Mutating a minibinder against a Gyd domain protein

A phenylalanine near the end of the target chain offered a broad, nonpolar ring, and both a strand and a helix of the starting binder rested against it. The target was a Gyd domain protein from Halobacteriales, and the binder was a 76-residue minibinder.

Target sequence: MQTWVALVEVVDGEFQDLQELASLWGDINIELEEVDAELQETYALLGRYDFLVVFEAPDRESVFEVSLAAERHGLDMDSMEGVPIEDFGGLVGE

Starting binder: SNNLARFARPYNSERHRDYQALLVRAEKGWLVVVQRLPGDDDPDPRDELELVVMAPASMTIDQLERVAEAAIAALA

In silico complex, binder last:
Amino acid sequence: MQTWVALVEVVDGEFQDLQELASLWGDINIELEEVDAELQETYALLGRYDFLVVFEAPDRESVFEVSLAAERHGLDMDSMEGVPIEDFGGLVGE
Amino acid sequence: SNNLARFARPYNSERHRDYQALLVRAEKGWLVVVQRLPGDDDPDPRDELELVVMAPASMTIDQLERVAEAAIAALA
Repeated sequence: MQTWVALVEVVDGEFQDLQELASLWGDINIELEEVDAELQETYALLGRYDFLVVFEAPDRESVFEVSLAAERHGLDMDSMEGVPIEDFGGLVGE
Repeated sequence: SNNLARFARPYNSERHRDYQALLVRAEKGWLVVVQRLPGDDDPDPRDELELVVMAPASMTIDQLERVAEAAIAALA
């Protein structure tokens, strides 16, 4: 299992309140579990993107399925594996 | 799940103006989210997510900006 971070835009649909958002992300989390992924954190962003999400997934095939799940809900998801700073420290130092 | 609104703090590299990082305080610490901005002639004007660095909550903004610049320099 690896930690993934996604920037998310709403491309189809509208959200009226926090209850709709909670229901949306609850439904998406159920679908993620079917592909061995798990939604960890969801943040509404102010600015260009609508959400930042953190999820766990075992491989890129599962991440692709996560993106398809988001698309079924009118969301466009651009995902990248999170790198712990300890693994990045060699690049920072040099 | 955490649905609170967040303001992503931008970091703009002076050396590599085609890159921007977003500094986002998440529950487990900081996320340094590096994106490549579209070029002037790019037919697809979307930002491209290039790298996410996960950093501890104890890091200061100045430290995170140094991480962002180092990450951008490695990608550029």

Every structure and every effect on binding described here was predicted by computation, not measured. A script chose the mutations and applied them to the parent sequence, meaning the best design up to that point.

The first mutant changed arginine 6 to alanine and alanine 74 to tyrosine, and the modelled interface improved. Binder Ala6 kept the arginine's packing against target Tyr43 and its backbone hydrogen bond with target Ala44. On the binder's helix, Ala74 had made no lasting contact, whereas Tyr74 reached target Leu91 and Val92. Covering those nonpolar residues may have helped, but so may removing the long arginine. Both mutations entered the parent sequence.

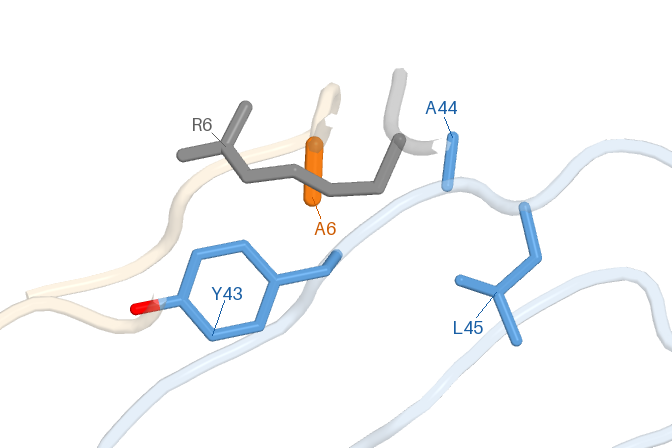
Arginine 6 to alanine, with the old side chain in gray, the new one in orange, and target Tyr43, Ala44 and Leu45 in blue. Dashes in these pictures mark polar contacts in a single prediction; a bond that most other predictions lack is treated as absent in the text.

Changing aspartate 47 to asparagine and proline 56 to phenylalanine was computed to be neutral. Both sat in binder loops. Asn47 kept a backbone hydrogen bond to target Tyr49 and added packing against it. Phe56 settled onto target Ile85, which the proline had only grazed, but binder Ala55 lost its contact there. The new contacts brought no net benefit, and the parent sequence stood.

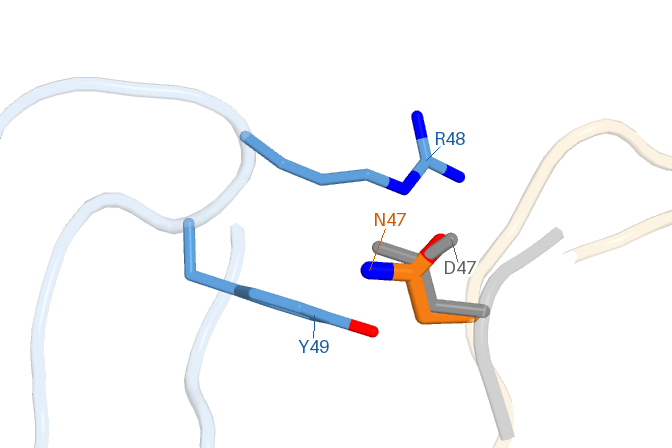
Aspartate 47 to asparagine, beside target Arg48 and Tyr49.

The mutant carrying glutamate 50 to proline and valine 67 to aspartate underperformed severely in silico and was dropped. No reliable arrangement of the complex emerged. In the parent sequence, Glu50 had brushed target Met80, and helical Val67 had leaned on target Phe88. Proline could have distorted the binder strand running along the target, and aspartate would have put a charge against a nonpolar ring. Either might have been enough.

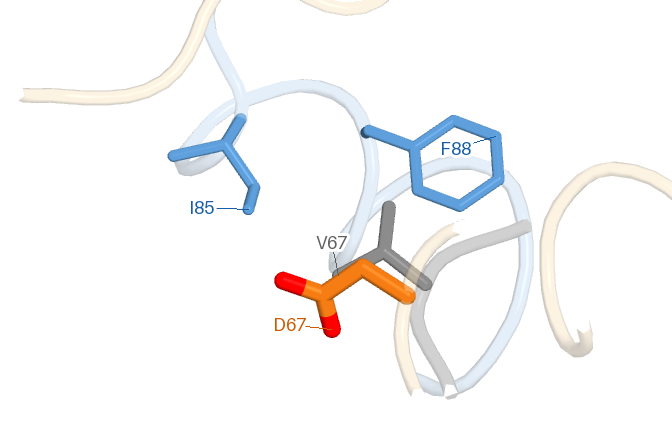
Valine 67 to aspartate, with target Ile85 and Phe88.

Leucine 4 to arginine, together with leucine 49 to isoleucine, was computed to be favorable. In the binder's first strand, Arg4 preserved the backbone hydrogen bonds with target Thr42 and Ala44 and added packing against target Tyr43. Binder Ile49 stayed against target Asp78 and Met80, exchanged Ser79 for Leu7, and made a backbone hydrogen bond to Asp78, while binder Gln35 left Leu7. Isoleucine generally suits strands, and arginine can lie along an aromatic ring, so either could have contributed. Both were carried forward.

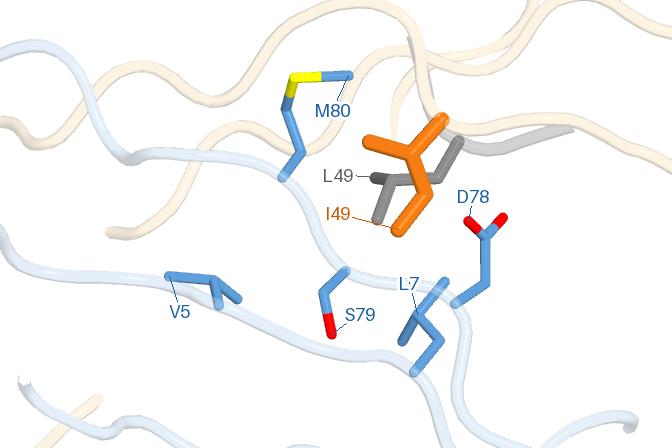
Leucine 49 to isoleucine, among target Val5, Leu7, Asp78, Ser79 and Met80.

With leucine 31 to phenylalanine and methionine 54 to leucine, the modelled interface deteriorated. Both were binder strand positions. Phe31 still met target Val5 and Leu52 and also reached target Val54. Binder Met54 had lain across target Thr3, Gly82, Val83 and Pro84, with backbone hydrogen bonds to Val83 and Ile85, and leucine lost only Pro84. The ring may have crowded its site, or the leucine may have fitted less well. Neither was kept.

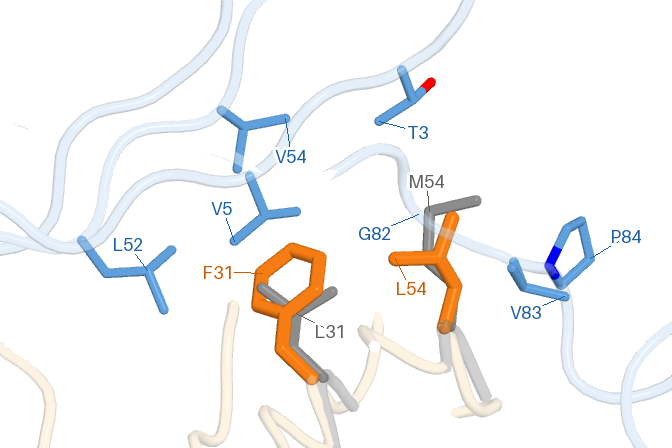
Methionine 54 to leucine and leucine 31 to phenylalanine, with target Thr3, Val5, Leu52, Val54 and Gly82 through Pro84.

Leucine 22 to valine and valine 53 to leucine were expected to hurt considerably. The shorter binder residue 22 no longer held target Leu7. On another strand, binder residue 53 kept target Phe88 but traded Ile85 for Val83, and binder Tyr74 shifted from target Leu91 to Phe88. All the exchanged side chains were nonpolar, which suggested that their size and branching mattered. The parent sequence was retained.

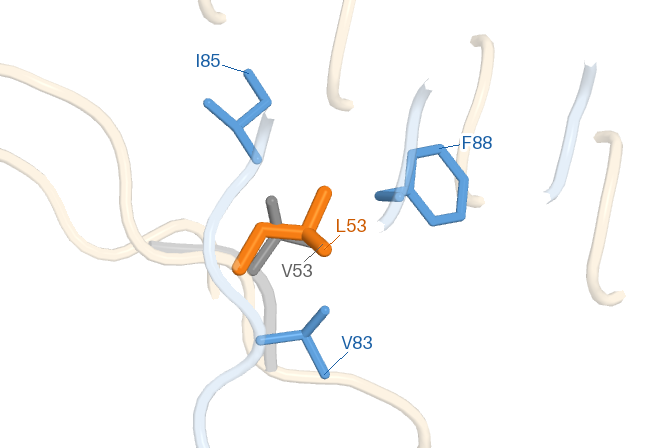
Valine 53 to leucine, near target Val83, Ile85 and Phe88.

Mutating leucine 51 to alanine and tyrosine 74 to alanine made little difference in silico. Binder residue 51 gave up target Phe88 and only skimmed Met80, while residue 74 let go of target Leu91 and Val92. The contacts did not explain why these losses were tolerated, and the result cast doubt on Tyr74 as the source of the first mutant's gain. The parent sequence kept Leu51 and Tyr74.

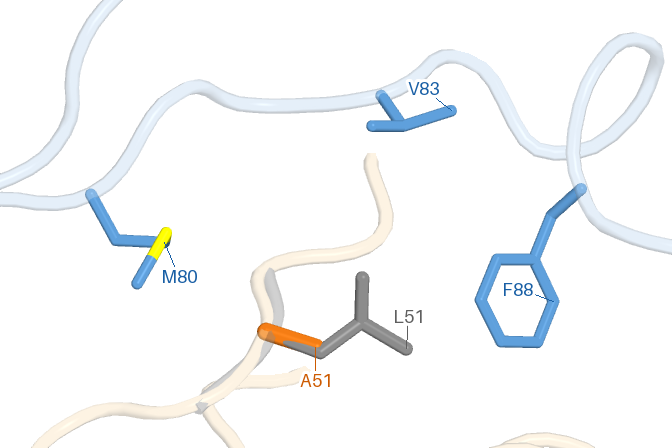
Leucine 51 to alanine, with target Met80, Val83 and Phe88.

Isoleucine 49 to leucine, paired with methionine 54 to glutamate, was computed to be strongly unfavorable. Binder Leu49 lost the backbone hydrogen bond to target Asp78. Binder Glu54 held its backbone pairing but withdrew from target Thr3 and Pro84. Distant contacts also shifted around target Tyr43, and binder Lys28 gained a salt bridge with target Glu56. Partly burying a charge at position 54 was a plausible cost, though not an isolated one. The mutant was discarded.

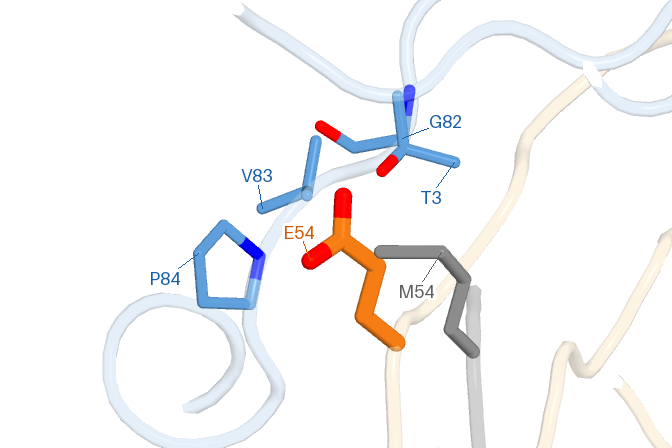
Methionine 54 to glutamate, beside target Thr3, Gly82, Val83 and Pro84.

After valine 24 to alanine and methionine 54 to glutamine, the modelled interface deteriorated sharply. Binder Ala24 scarcely reached target Leu52, which the valine had covered, and binder Leu31 lost that residue too. Binder Gln54 kept the backbone bonds but not the contacts with target Thr3 and Pro84. Glutamine is uncharged and about as long as methionine, so its polarity may have hurt, as may the uncovering of Leu52. Neither mutation was adopted.

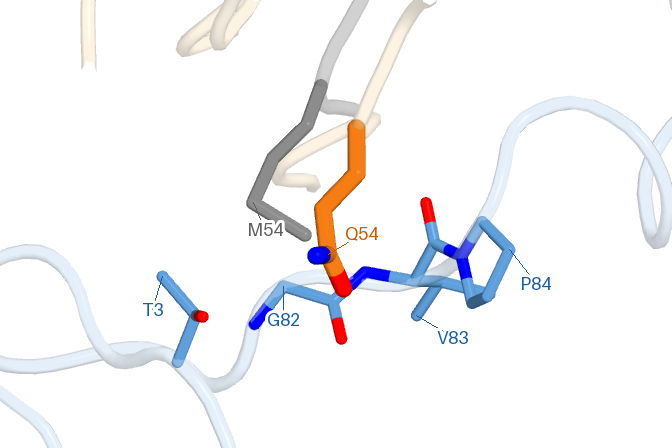
Methionine 54 to glutamine, beside target Thr3, Gly82, Val83 and Pro84.

A mutant combining arginine 4 to leucine with methionine 54 to proline underperformed by a wide margin in silico and was set aside. The binder could not be placed on the target with confidence. Proline lacks a backbone amide hydrogen, so it probably disrupted the pairing of binder residue 54 with target Val83 and Ile85. The share owed to binder Leu4 remained unknown.

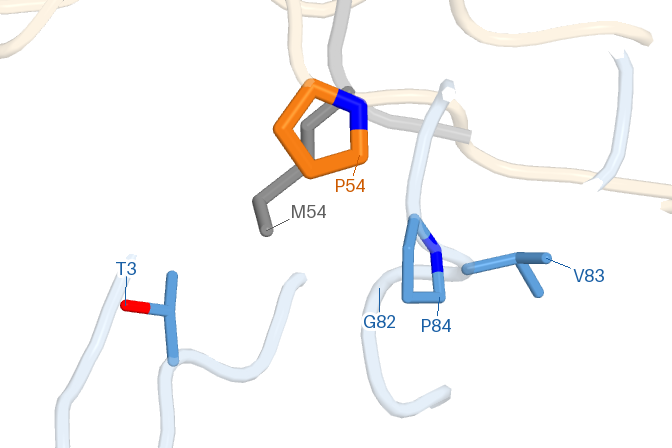
Methionine 54 to proline, with target Thr3, Gly82, Val83 and Pro84.

Aspartate 47 to glutamate and methionine 54 to asparagine were expected to hurt greatly. Binder residue 47 exchanged its salt bridge with target Arg48 for a backbone hydrogen bond to Tyr49. Binder Asn54 gained a hydrogen bond to the backbone of target Gly82 but lost Thr3 and Pro84. A polar group must shed water to enter an interface, and the new bond may not have repaid that cost. The parent sequence stayed as it was.

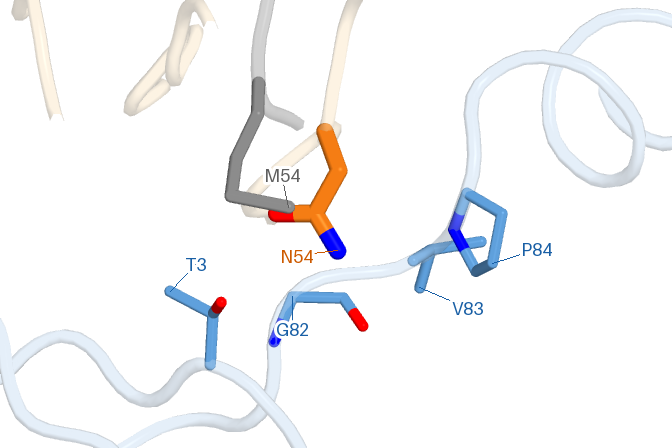
Methionine 54 to asparagine, near target Thr3, Gly82, Val83 and Pro84.

The pairing of asparagine 2 to phenylalanine with alanine 55 to leucine was computed to be unfavorable and was not kept. Near the binder's amino terminus, Phe2 lay against target Trp25 and Thr42 but gave up the backbone hydrogen bonding to Thr42. Binder Leu55 made fuller contact with target Ile85, while binder Met59 lost it. Each new contact thus replaced an old one, perhaps a better one.

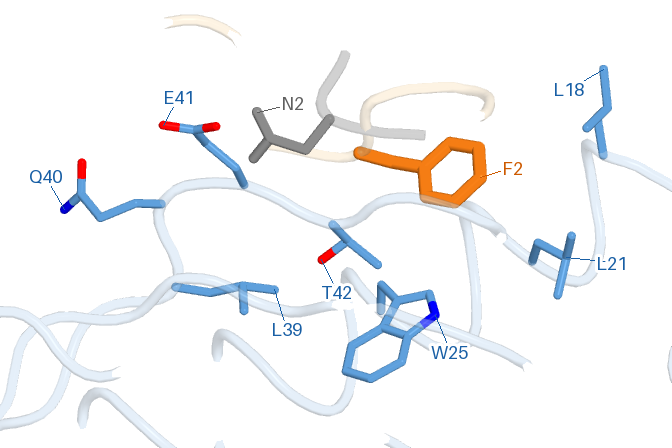
Asparagine 2 to phenylalanine, with target residues including Leu21, Trp25, Glu41 and Thr42.

Arginine 4 to leucine with glutamate 50 to leucine underperformed in silico. Binder Leu4 retained the contacts with target Thr42, Tyr43 and Ala44, and binder residue 50 remained at the fringe of target Met80. The only loss was between binder Tyr74 and target Leu91, so the contacts offered little explanation. The parent sequence was unchanged.

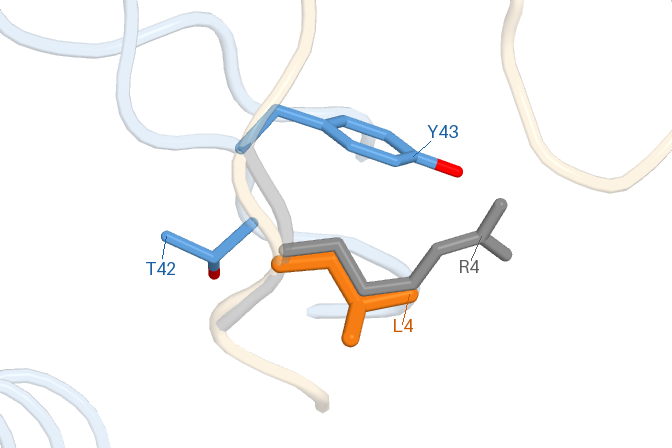
Arginine 4 to leucine, beside target Thr42 and Tyr43.

When arginine 4 to leucine came with alanine 26 to aspartate, the modelled interface deteriorated. Binder Leu4 lost its backbone bond with target Thr42, while Asp26, on a binder strand, added a hydrogen bond to target Tyr43. Binder Glu27 already lay near target Glu41 and now pressed against it, so another acid nearby may have added repulsion. Every mutant that removed Arg4 had fared worse, although none tested that mutation alone. Arg4 and Ala26 stayed.

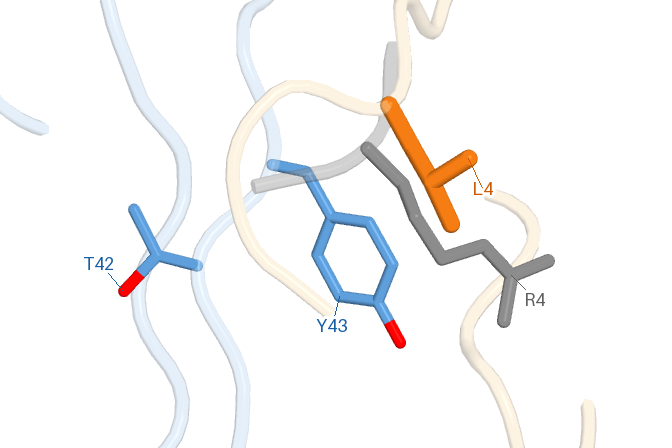
Arginine 4 to leucine, with target Thr42 and Tyr43.

The mutant with asparagine 3 to valine and aspartate 47 to proline outperformed the parent sequence in silico. Binder Val3 replaced a hydrogen bond to target Thr42 with packing against Trp25, Thr42 and Ala44, a largely nonpolar patch suited to valine. Binder Pro47 rested against target Arg48 in place of the salt bridge, and binder Arg46 gained a salt bridge with target Asp76. Proline may have steadied that loop, but the two effects could not be separated. Both mutations joined the parent sequence.

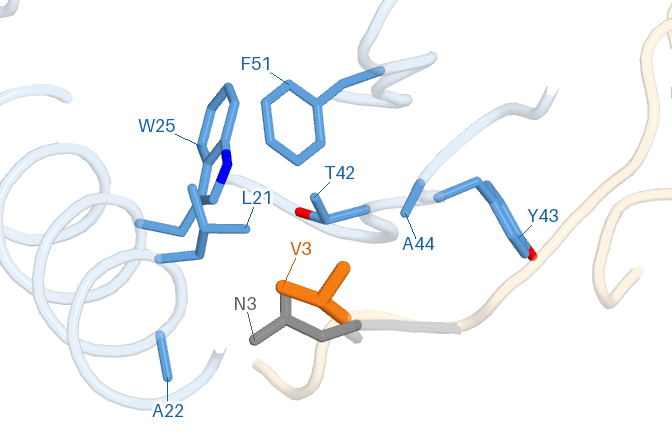
Asparagine 3 to valine, among target residues including Trp25, Thr42, Ala44 and Phe51.

Asparagine 2 to lysine and methionine 54 to valine were expected neither to help nor to hurt, and they were not adopted. Binder residue 2 only grazed target Thr42, before and after. Binder Val54 kept the backbone pairing and lost target Thr3 and Pro84, just as the polar replacements had. This suggested that nonpolar character mattered more there than those particular contacts, although new contacts from binder Lys28 to target Glu41 and Val54 may have compensated.

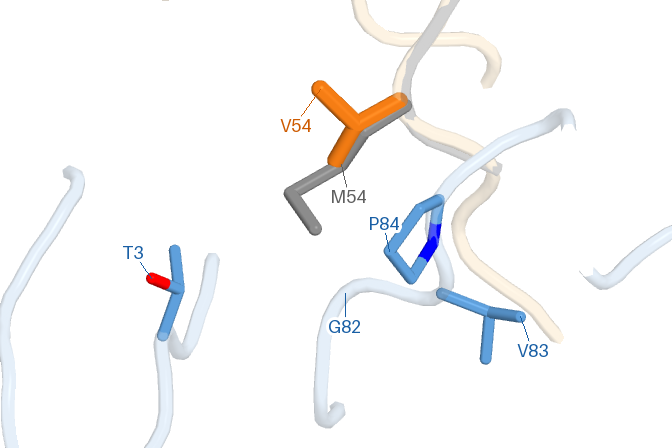
Methionine 54 to valine, beside target Thr3, Gly82, Val83 and Pro84.

The best design overall carried asparagine 3 to valine, leucine 4 to arginine, arginine 6 to alanine, aspartate 47 to proline, leucine 49 to isoleucine and alanine 74 to tyrosine. It far outperformed the starting binder in silico, and its interface was predicted with confidence.

Final binder: SNVRAAFARPYNSERHRDYQALLVRAEKGWLVVVQRLPGDDDPDPRPEIELVVMAPASMTIDQLERVAEAAIAYLA

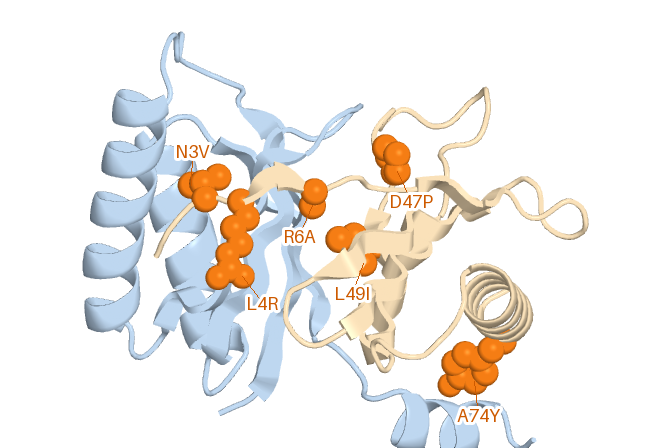
The whole final complex, with the target in pale blue, the binder in pale orange, and the side chains that differ from the start as orange spheres.

The predictions favored a binder that paired its backbone with two stretches of the target: binder residues 4 and 6 along target Thr42 to Ala44, and binder residues 52 and 54 along target Val83 to Ile85. Around these, they favored closely fitted nonpolar side chains. Binder Val24 and Leu31 covered target Leu52, binder Ile49 met target Leu7 and Met80, and binder Val53 and Val67 sat on the patch formed by target Ile85 and Phe88. Position 54 did best with methionine or valine. Binder Val3 by target Trp25, Arg4 by target Tyr43 and Pro47 by target Arg48 were also favored, each as part of a pair of mutations, while binder Leu51 and Tyr74 appeared dispensable.

The predictions disfavored mutants with polar or charged residues at binder position 54, proline at 50 or 54, aspartate at 26 or 67, smaller side chains at 22 or 24, or larger ones at 31 or 53. Because mutations always came in pairs, the repeated pattern at position 54 was the firmest of these warnings. Added bulk or an extra hydrogen bond did not reliably help, and the favored designs kept their backbone pairing while fitting nonpolar side chains to the target's nonpolar surface.